Substitutions in a minibinder against a Populus TF-B3 domain-containing protein

The target was a TF-B3 domain-containing protein from Populus.

Target sequence: MQIFSKVLRDTDVRVRFSFPTHCLQHLDFAGNNSVDLHVKDSSGELRVIRCLKRKEDYDKPVLSKGWLKFVADYGLRVGDKVVLHREDDQNLGSQFRIEAKRRINLFGEEVWGDVTRAN

Starting binder sequence: QSSRERIVKILKRALERKFGKVSEKFVEKVVEIFLKALSNGKNPKKLKEDIKELGLSKKEREKIKKILKEYKKEPGGNIDLSDVEKILNQ

Computed backbone of the complex, before any changes:
Amino acid sequence: MQIFSKVLRDTDVRVRFSFPTHCLQHLDFAGNNSVDLHVKDSSGELRVIRCLKRKEDYDKPVLSKGWLKFVADYGLRVGDKVVLHREDDQNLGSQFRIEAKRRINLFGEEVWGDVTRAN
Amino acid sequence: QSSRERIVKILKRALERKFGKVSEKFVEKVVEIFLKALSNGKNPKKLKEDIKELGLSKKEREKIKKILKEYKKEPGGNIDLSDVEKILNQ
Repeated sequence: MQIFSKVLRDTDVRVRFSFPTHCLQHLDFAGNNSVDLHVKDSSGELRVIRCLKRKEDYDKPVLSKGWLKFVADYGLRVGDKVVLHREDDQNLGSQFRIEAKRRINLFGEEVWGDVTRAN
Repeated sequence: QSSRERIVKILKRALERKFGKVSEKFVEKVVEIFLKALSNGKNPKKLKEDIKELGLSKKEREKIKKILKEYKKEPGGNIDLSDVEKILNQ
């Protein structure tokens, strides 16, 4: 199940990912201000990415710890798209899957092409 | 329908406009090359290995070289295929 699709802005690439607030319903903070998401990436590897409700603005959560490493590993840039899915992988111990896409032009037609790990 | 199947459909249509009938299996190989080039910009060794795994025939290699030349001419073509060209030319 797709939780969200979001095109990356400068702050998302450089600092922290602005998590869509209405998608918080898919997360269980268990009364805490943060939760570590166990996420399968498109290479099939487990990543741990922290979602944090910021103290000064409870309604504007971010992905913080682990996010910029994902950006770097995938060579993500402004204009790329990130898609988060709810997807259980019992062997890996993940409940989410993340993928990245980039606009490409194929002889005059634009599509979202899959971006895989660069390094 | 997966995003991969959609890309194959789009590219097949575009290639047939320019080059005549092409098999879907051949188009799948071209899509794989384009997507690997998109992701492996600074890792030409991995790109070479990925292209080798496709098992391209001599005829397929020559046709792909022509496709890459036509892609470079297209306005708005935004995939850097220079490393693919080097690999296919040796």

All structures and binding outcomes here were computed, and none was measured.

The starting binder served as the first template, and design 1 changed A to L at position 14 and Y to H at position 71. The predicted effect was strongly negative. In the template, A14 in helix 1 and Y71 in helix 4 both touched target F107, and Y71 also hydrogen bonded to the backbone of target N105. The variant could not be placed reliably, so the cause remained unclear.

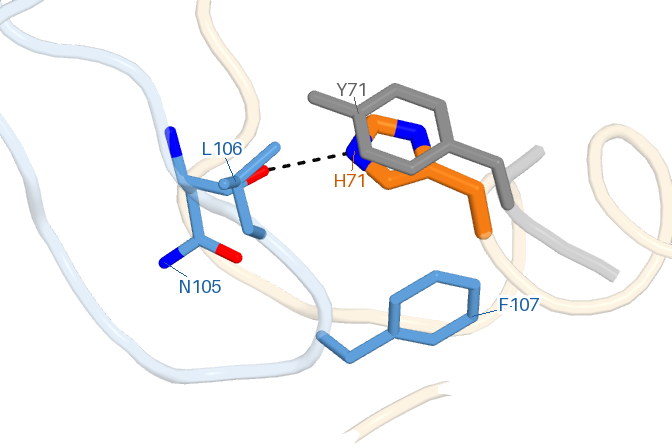
Y to H at binder position 71, with the old side chain gray, the new one orange, and target N105, L106 and F107 blue. Throughout, dashed lines are the polar contacts of just the one model drawn; the text counts only contacts that most of the models share.

Design 2 changed I to L at position 10 in helix 1 and L to I at position 38 in helix 2. It was expected to be a weaker binder. Residue 10 kept target E109 but lost V111, while residue 38 kept target I104 but lost R102. The binder's S3 also lost its hydrogen bond to target K101. Leucine and isoleucine differ only in branching, so shape probably mattered.

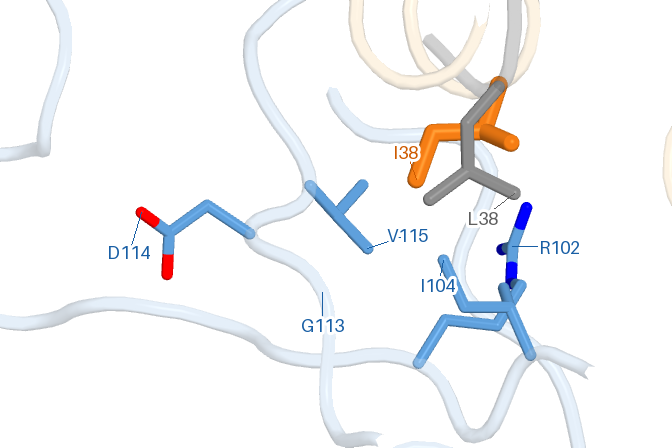
L to I at position 38, beside target R102, I104 and V115.

In design 3, A to I at position 14 and L to Y at position 38 had a negative predicted effect. I14 added target L106 and E109 to its F107 contact, and Y38 hydrogen bonded to the target backbone at R102, G113 and D114. However, binder L15 and S39 lost their packing against target F107 and T116, respectively. The bulkier residues may have gained contacts at their neighbours' expense.

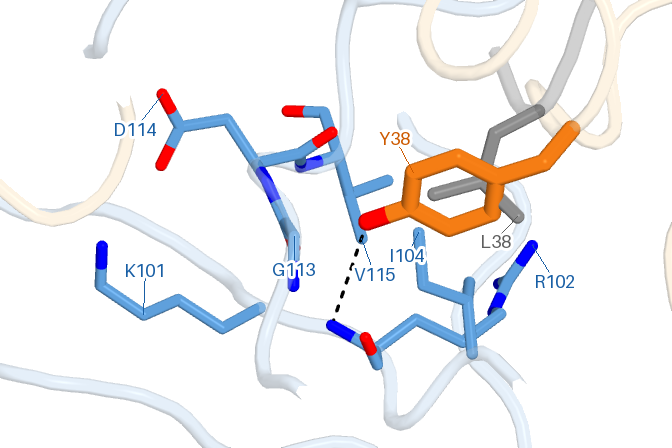
L to Y at position 38, among target R102, I104, G113 and D114.

Design 4 made two helix 2 substitutions, L to I at position 35 and S to T at position 39, and the predicted effect was negative. L35 had rested against target G113, and S39 had hydrogen bonded to target T116, including its backbone. No dependable binding mode emerged. Both new residues branch at the beta carbon, which may have suited this helix poorly.

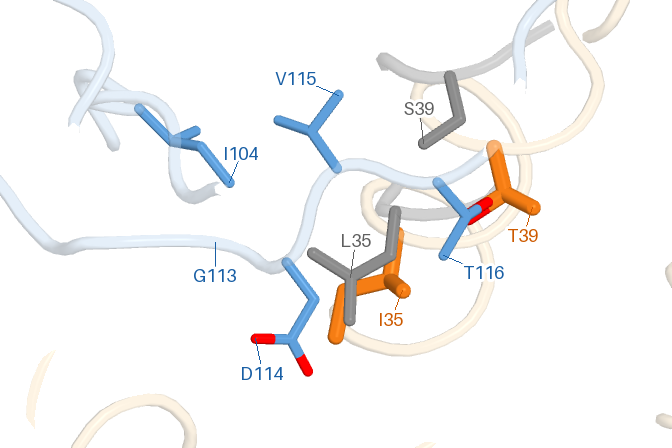
S to T at position 39 and L to I at position 35, near target G113 and T116.

Design 5 combined S to E at position 3, S to V at position 39, N to W at position 40 and N to L at position 78. A weaker binder was expected, and its placement was uncertain. The template's S3 had hydrogen bonded to target K101, S39 to target T116, and loop residue N78 to the target backbone at R103 and N105. Valine and leucine side chains cannot form such bonds, which may have contributed.

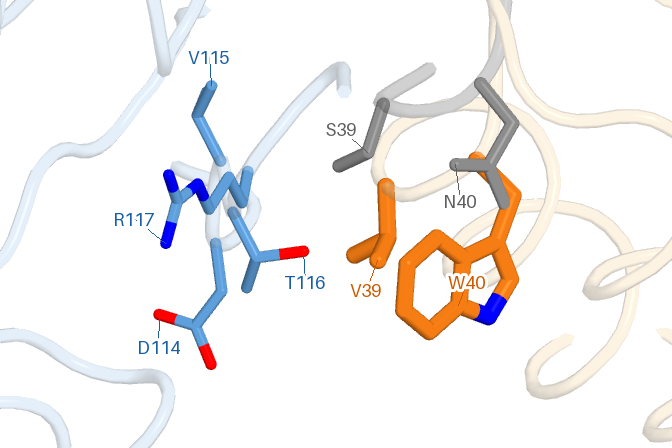
S to V at position 39 and N to W at position 40, near target T116 and R117.

For design 6, with I to F at position 10 and L to Y at position 11, the predicted effect was strongly negative. I10 had lain against target E109 and V111, and L11 against target F107. Two aromatic rings may have crowded this part of helix 1, although there was no trustworthy complex to check.

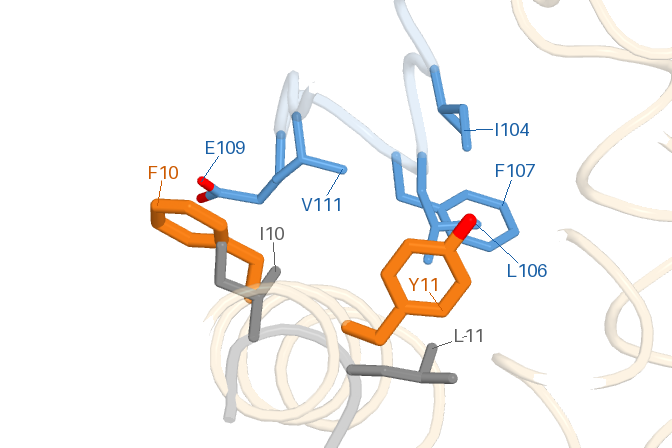
I to F at position 10 and L to Y at position 11, with target F107, E109 and V111.

Design 7 changed L to F at position 11, R to Q at position 13, G to A at position 77 and N to D at position 78. The predicted effect was about neutral, and the template stayed. F11 met target I104 and L106 instead of F107. Q13 gave up the salt bridge to target E109, and D78 lost the bonds to the target backbone. New packing, including binder A14 and R17 against target E109, may have compensated.

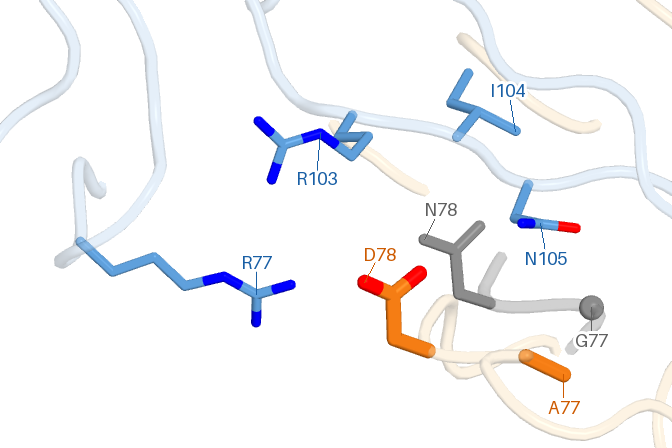
N to D at position 78 and G to A at position 77, near target R77, R103 and N105.

Design 8 changed I to V at position 10 and N to Y at position 40. It was expected to be a stronger binder and became the template. The smaller V10 retained target E109 and V111 and added L106, suggesting a closer hydrophobic fit. Loop residue N40 had only grazed target R117, and Y40 made no lasting contact. The contacts pointed toward valine, but neither substitution was tested alone.

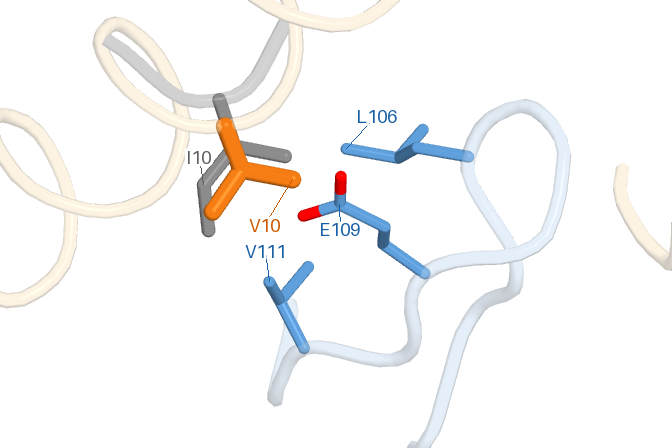
I to V at position 10, beside target L106, E109 and V111.

With L to R at position 11 and K to Y at position 18, design 9 was expected to be a much weaker binder. In the template, L11 sat against target L106 and F107, and K18 also touched that phenylalanine. The variant had no reliable placement, but putting a charge against two hydrophobic side chains was a plausible cost.

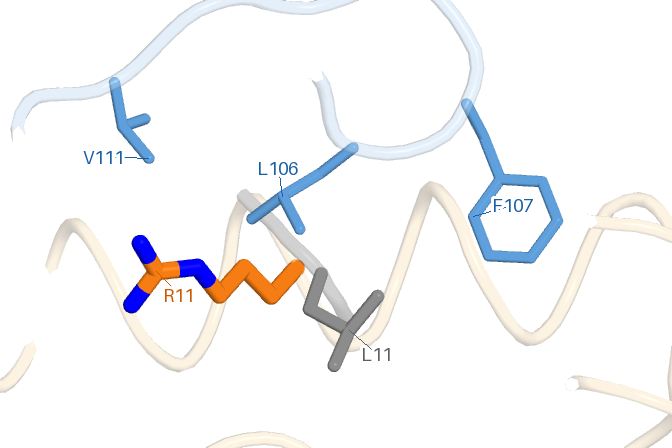
L to R at position 11, laid onto the earlier design's pose, with target L106, F107 and V111.

Design 10 paired Y to H at position 71 with I to A at position 79, and the predicted effect was negative. H71 kept the bond to the backbone of target N105, but the short A79 only brushed target I104, where isoleucine had packed. The binder shifted, gaining contacts through S3 and R6 while V10 lost target V111 and L15 lost target F107. Looser hydrophobic packing may have outweighed the gains.

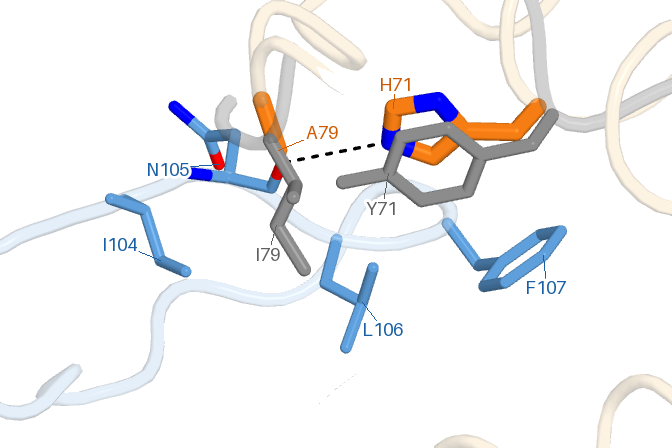
Y to H at position 71 and I to A at position 79, with the old binder laid onto the new pose near target I104, N105 and F107.

Design 11 changed G to I at position 77 and N to D at position 78. The predicted effect was roughly neutral, so neither was kept. I77 found no steady partner. D78 exchanged asparagine's backbone bonds and its contact with target I104 for a salt bridge to target R77, apparently an even trade.

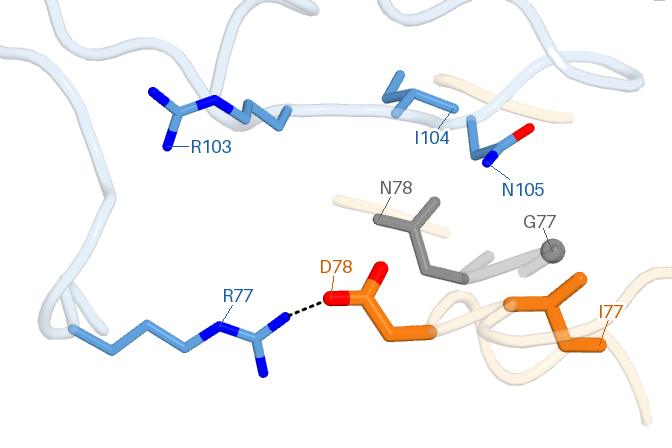
N to D at position 78 and G to I at position 77, near target R77, I104 and N105.

In design 12, R to Q at position 13 and E to N at position 74 left predicted binding about the same and were not retained. Binder residues 13 and 17 both lost salt bridges to target E109. Loop residue 74 switched from touching target F107 to hydrogen bonding with target N105, and Y40 reached target A118. The salt bridges seemed replaceable.

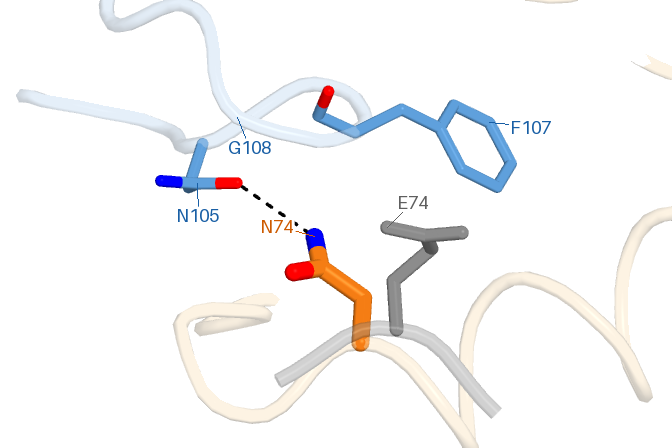
E to N at position 74, beside target N105, F107 and G108.

Design 13 changed R to K at position 13 and L to F at position 15, with a negative predicted effect. K13 kept the charge but not the bridge to target E109, while F15 still touched target F107. Binder Y40 gained contacts, but V10 lost target L106 and V111, and S39 lost its bond to the backbone of target T116. Since losing that bridge had been tolerated before, the larger ring was the likelier cause.

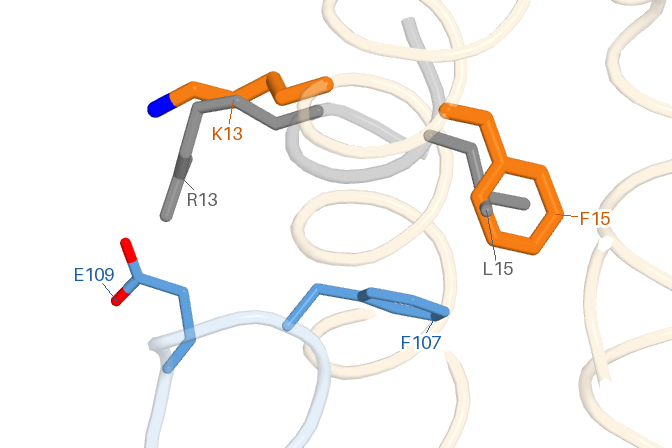
L to F at position 15 and R to K at position 13, with target F107 and E109.

Design 14 combined V to A at position 27, L to M at position 38, N to Y at position 43 and N to D at position 78. The predicted effect was positive, and all four entered the template. M38 kept target R102 and I104 and added V115, perhaps because a flexible, unbranched chain fitted better than leucine, isoleucine or tyrosine. Binder Y43 and Y40 both met target A118. D78 lay against target I104 and N105 and bonded to the latter's backbone. A27 had no steady contact, and V10 lost target L106. No single substitution could be credited.

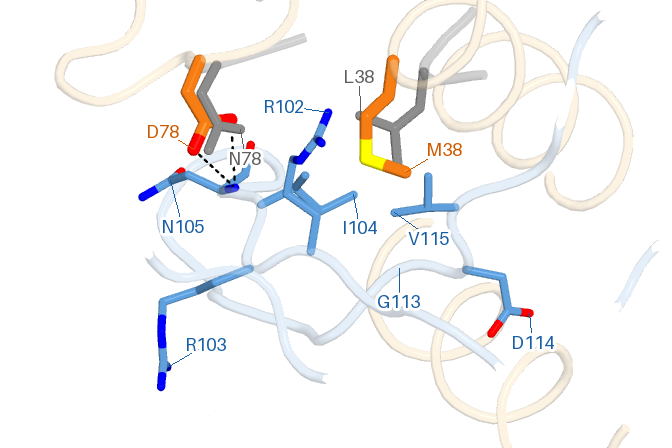
L to M at position 38 and N to D at position 78, with target R102, I104, N105 and V115.

Design 15, carrying S to T at position 39 and K to A at position 46, was expected to be a much weaker binder. T39 hydrogen bonded to target T116, but no longer to its backbone. In helix 3, A46 lost lysine's contact with target A118. Binder D78 also lost its packing on target I104 and its backbone bond, suggesting that the disturbance spread.

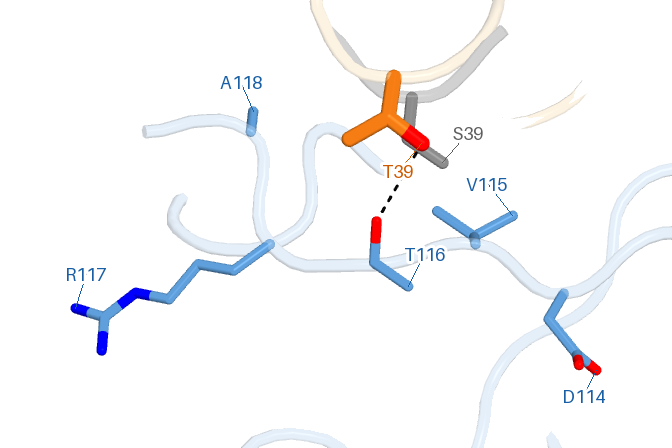
S to T at position 39, near target V115, T116 and A118.

Design 16 changed V to I at position 10, M to L at position 38, Y to E at position 40 and I to A at position 67. The predicted effect was strongly negative. The binder adopted a different pose, in which none of the four held a steady contact. Their former target partners included V111, I104, A118 and F107, respectively, so disturbing several packing sites at once may have unseated it.

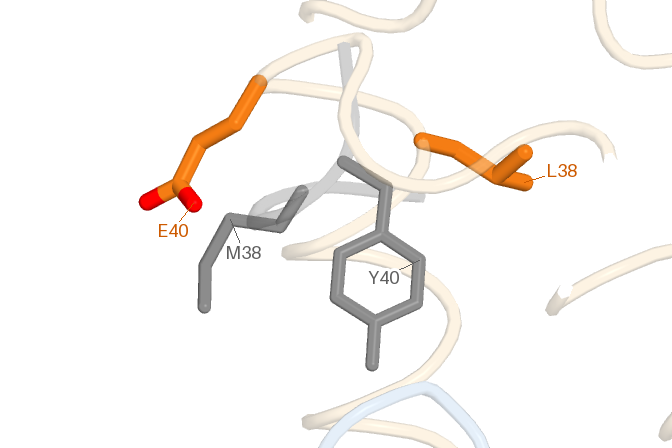
M to L at position 38 and Y to E at position 40, with the old binder laid onto the new pose.

Design 17 changed A to K at position 14 and G to S at position 77. A stronger binder was expected, and both substitutions were kept. K14 still lay against target F107 and added a hydrogen bond to its backbone, as lysine's long hydrocarbon stem and amine tip allow. That may have outweighed binder R17 losing its bridge to target E109 and binder I67 losing target F107. S77 made no lasting contact, although an effect on the loop could not be excluded.

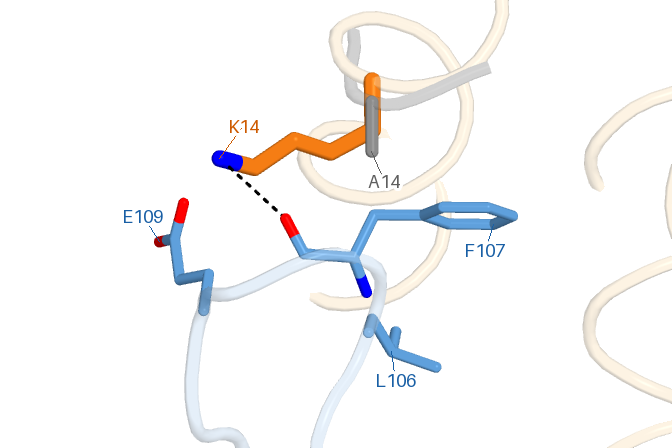
A to K at position 14, beside target L106, F107 and E109.

Design 17 was the best overall and was expected to be a much stronger binder than the start. Its confidently modelled complex carried the new binder residues V10, K14, A27, M38, Y40, Y43, S77 and D78.

Final binder sequence: QSSRERIVKVLKRKLERKFGKVSEKFAEKVVEIFLKAMSYGKYPKKLKEDIKELGLSKKEREKIKKILKEYKKEPGSDIDLSDVEKILNQ

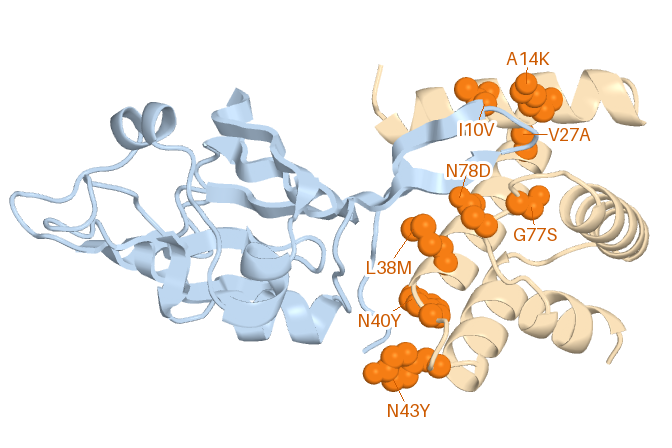
The whole final complex, with the target pale blue, the binder pale orange and the side chains that differ from the start as orange spheres.

The predictions favored a binder that covered the target from K101 to A118, though every preference was inferred from grouped substitutions. Target F107 was the hub, surrounded by binder L11, K14, L15, K18, Y71 and E74. Binder F34 covered target L106, while M38, D78 and I79 gathered around target I104.

On the binder, the predictions favored a compact valine at 10, a nonpolar residue at 11, a flexible methionine at 38 and a sizeable hydrophobic side chain at 79. They also favored residues that both packed and bonded to the target backbone, namely K14, S39, Y71 and N or D at 78, along with side chains at 40, 43 and 46 long enough to reach target A118. Position 77 tolerated several residues, and the salt bridge from 13 seemed optional.

The choices to avoid, judging by the designs predicted to be weaker binders, were aromatics at 10, 15 or 38, arginine or tyrosine at 11, leucine or isoleucine at 14, beta branching at 35, 38 or 39, histidine at 71, and trimming 46, 67 or 79 to alanine.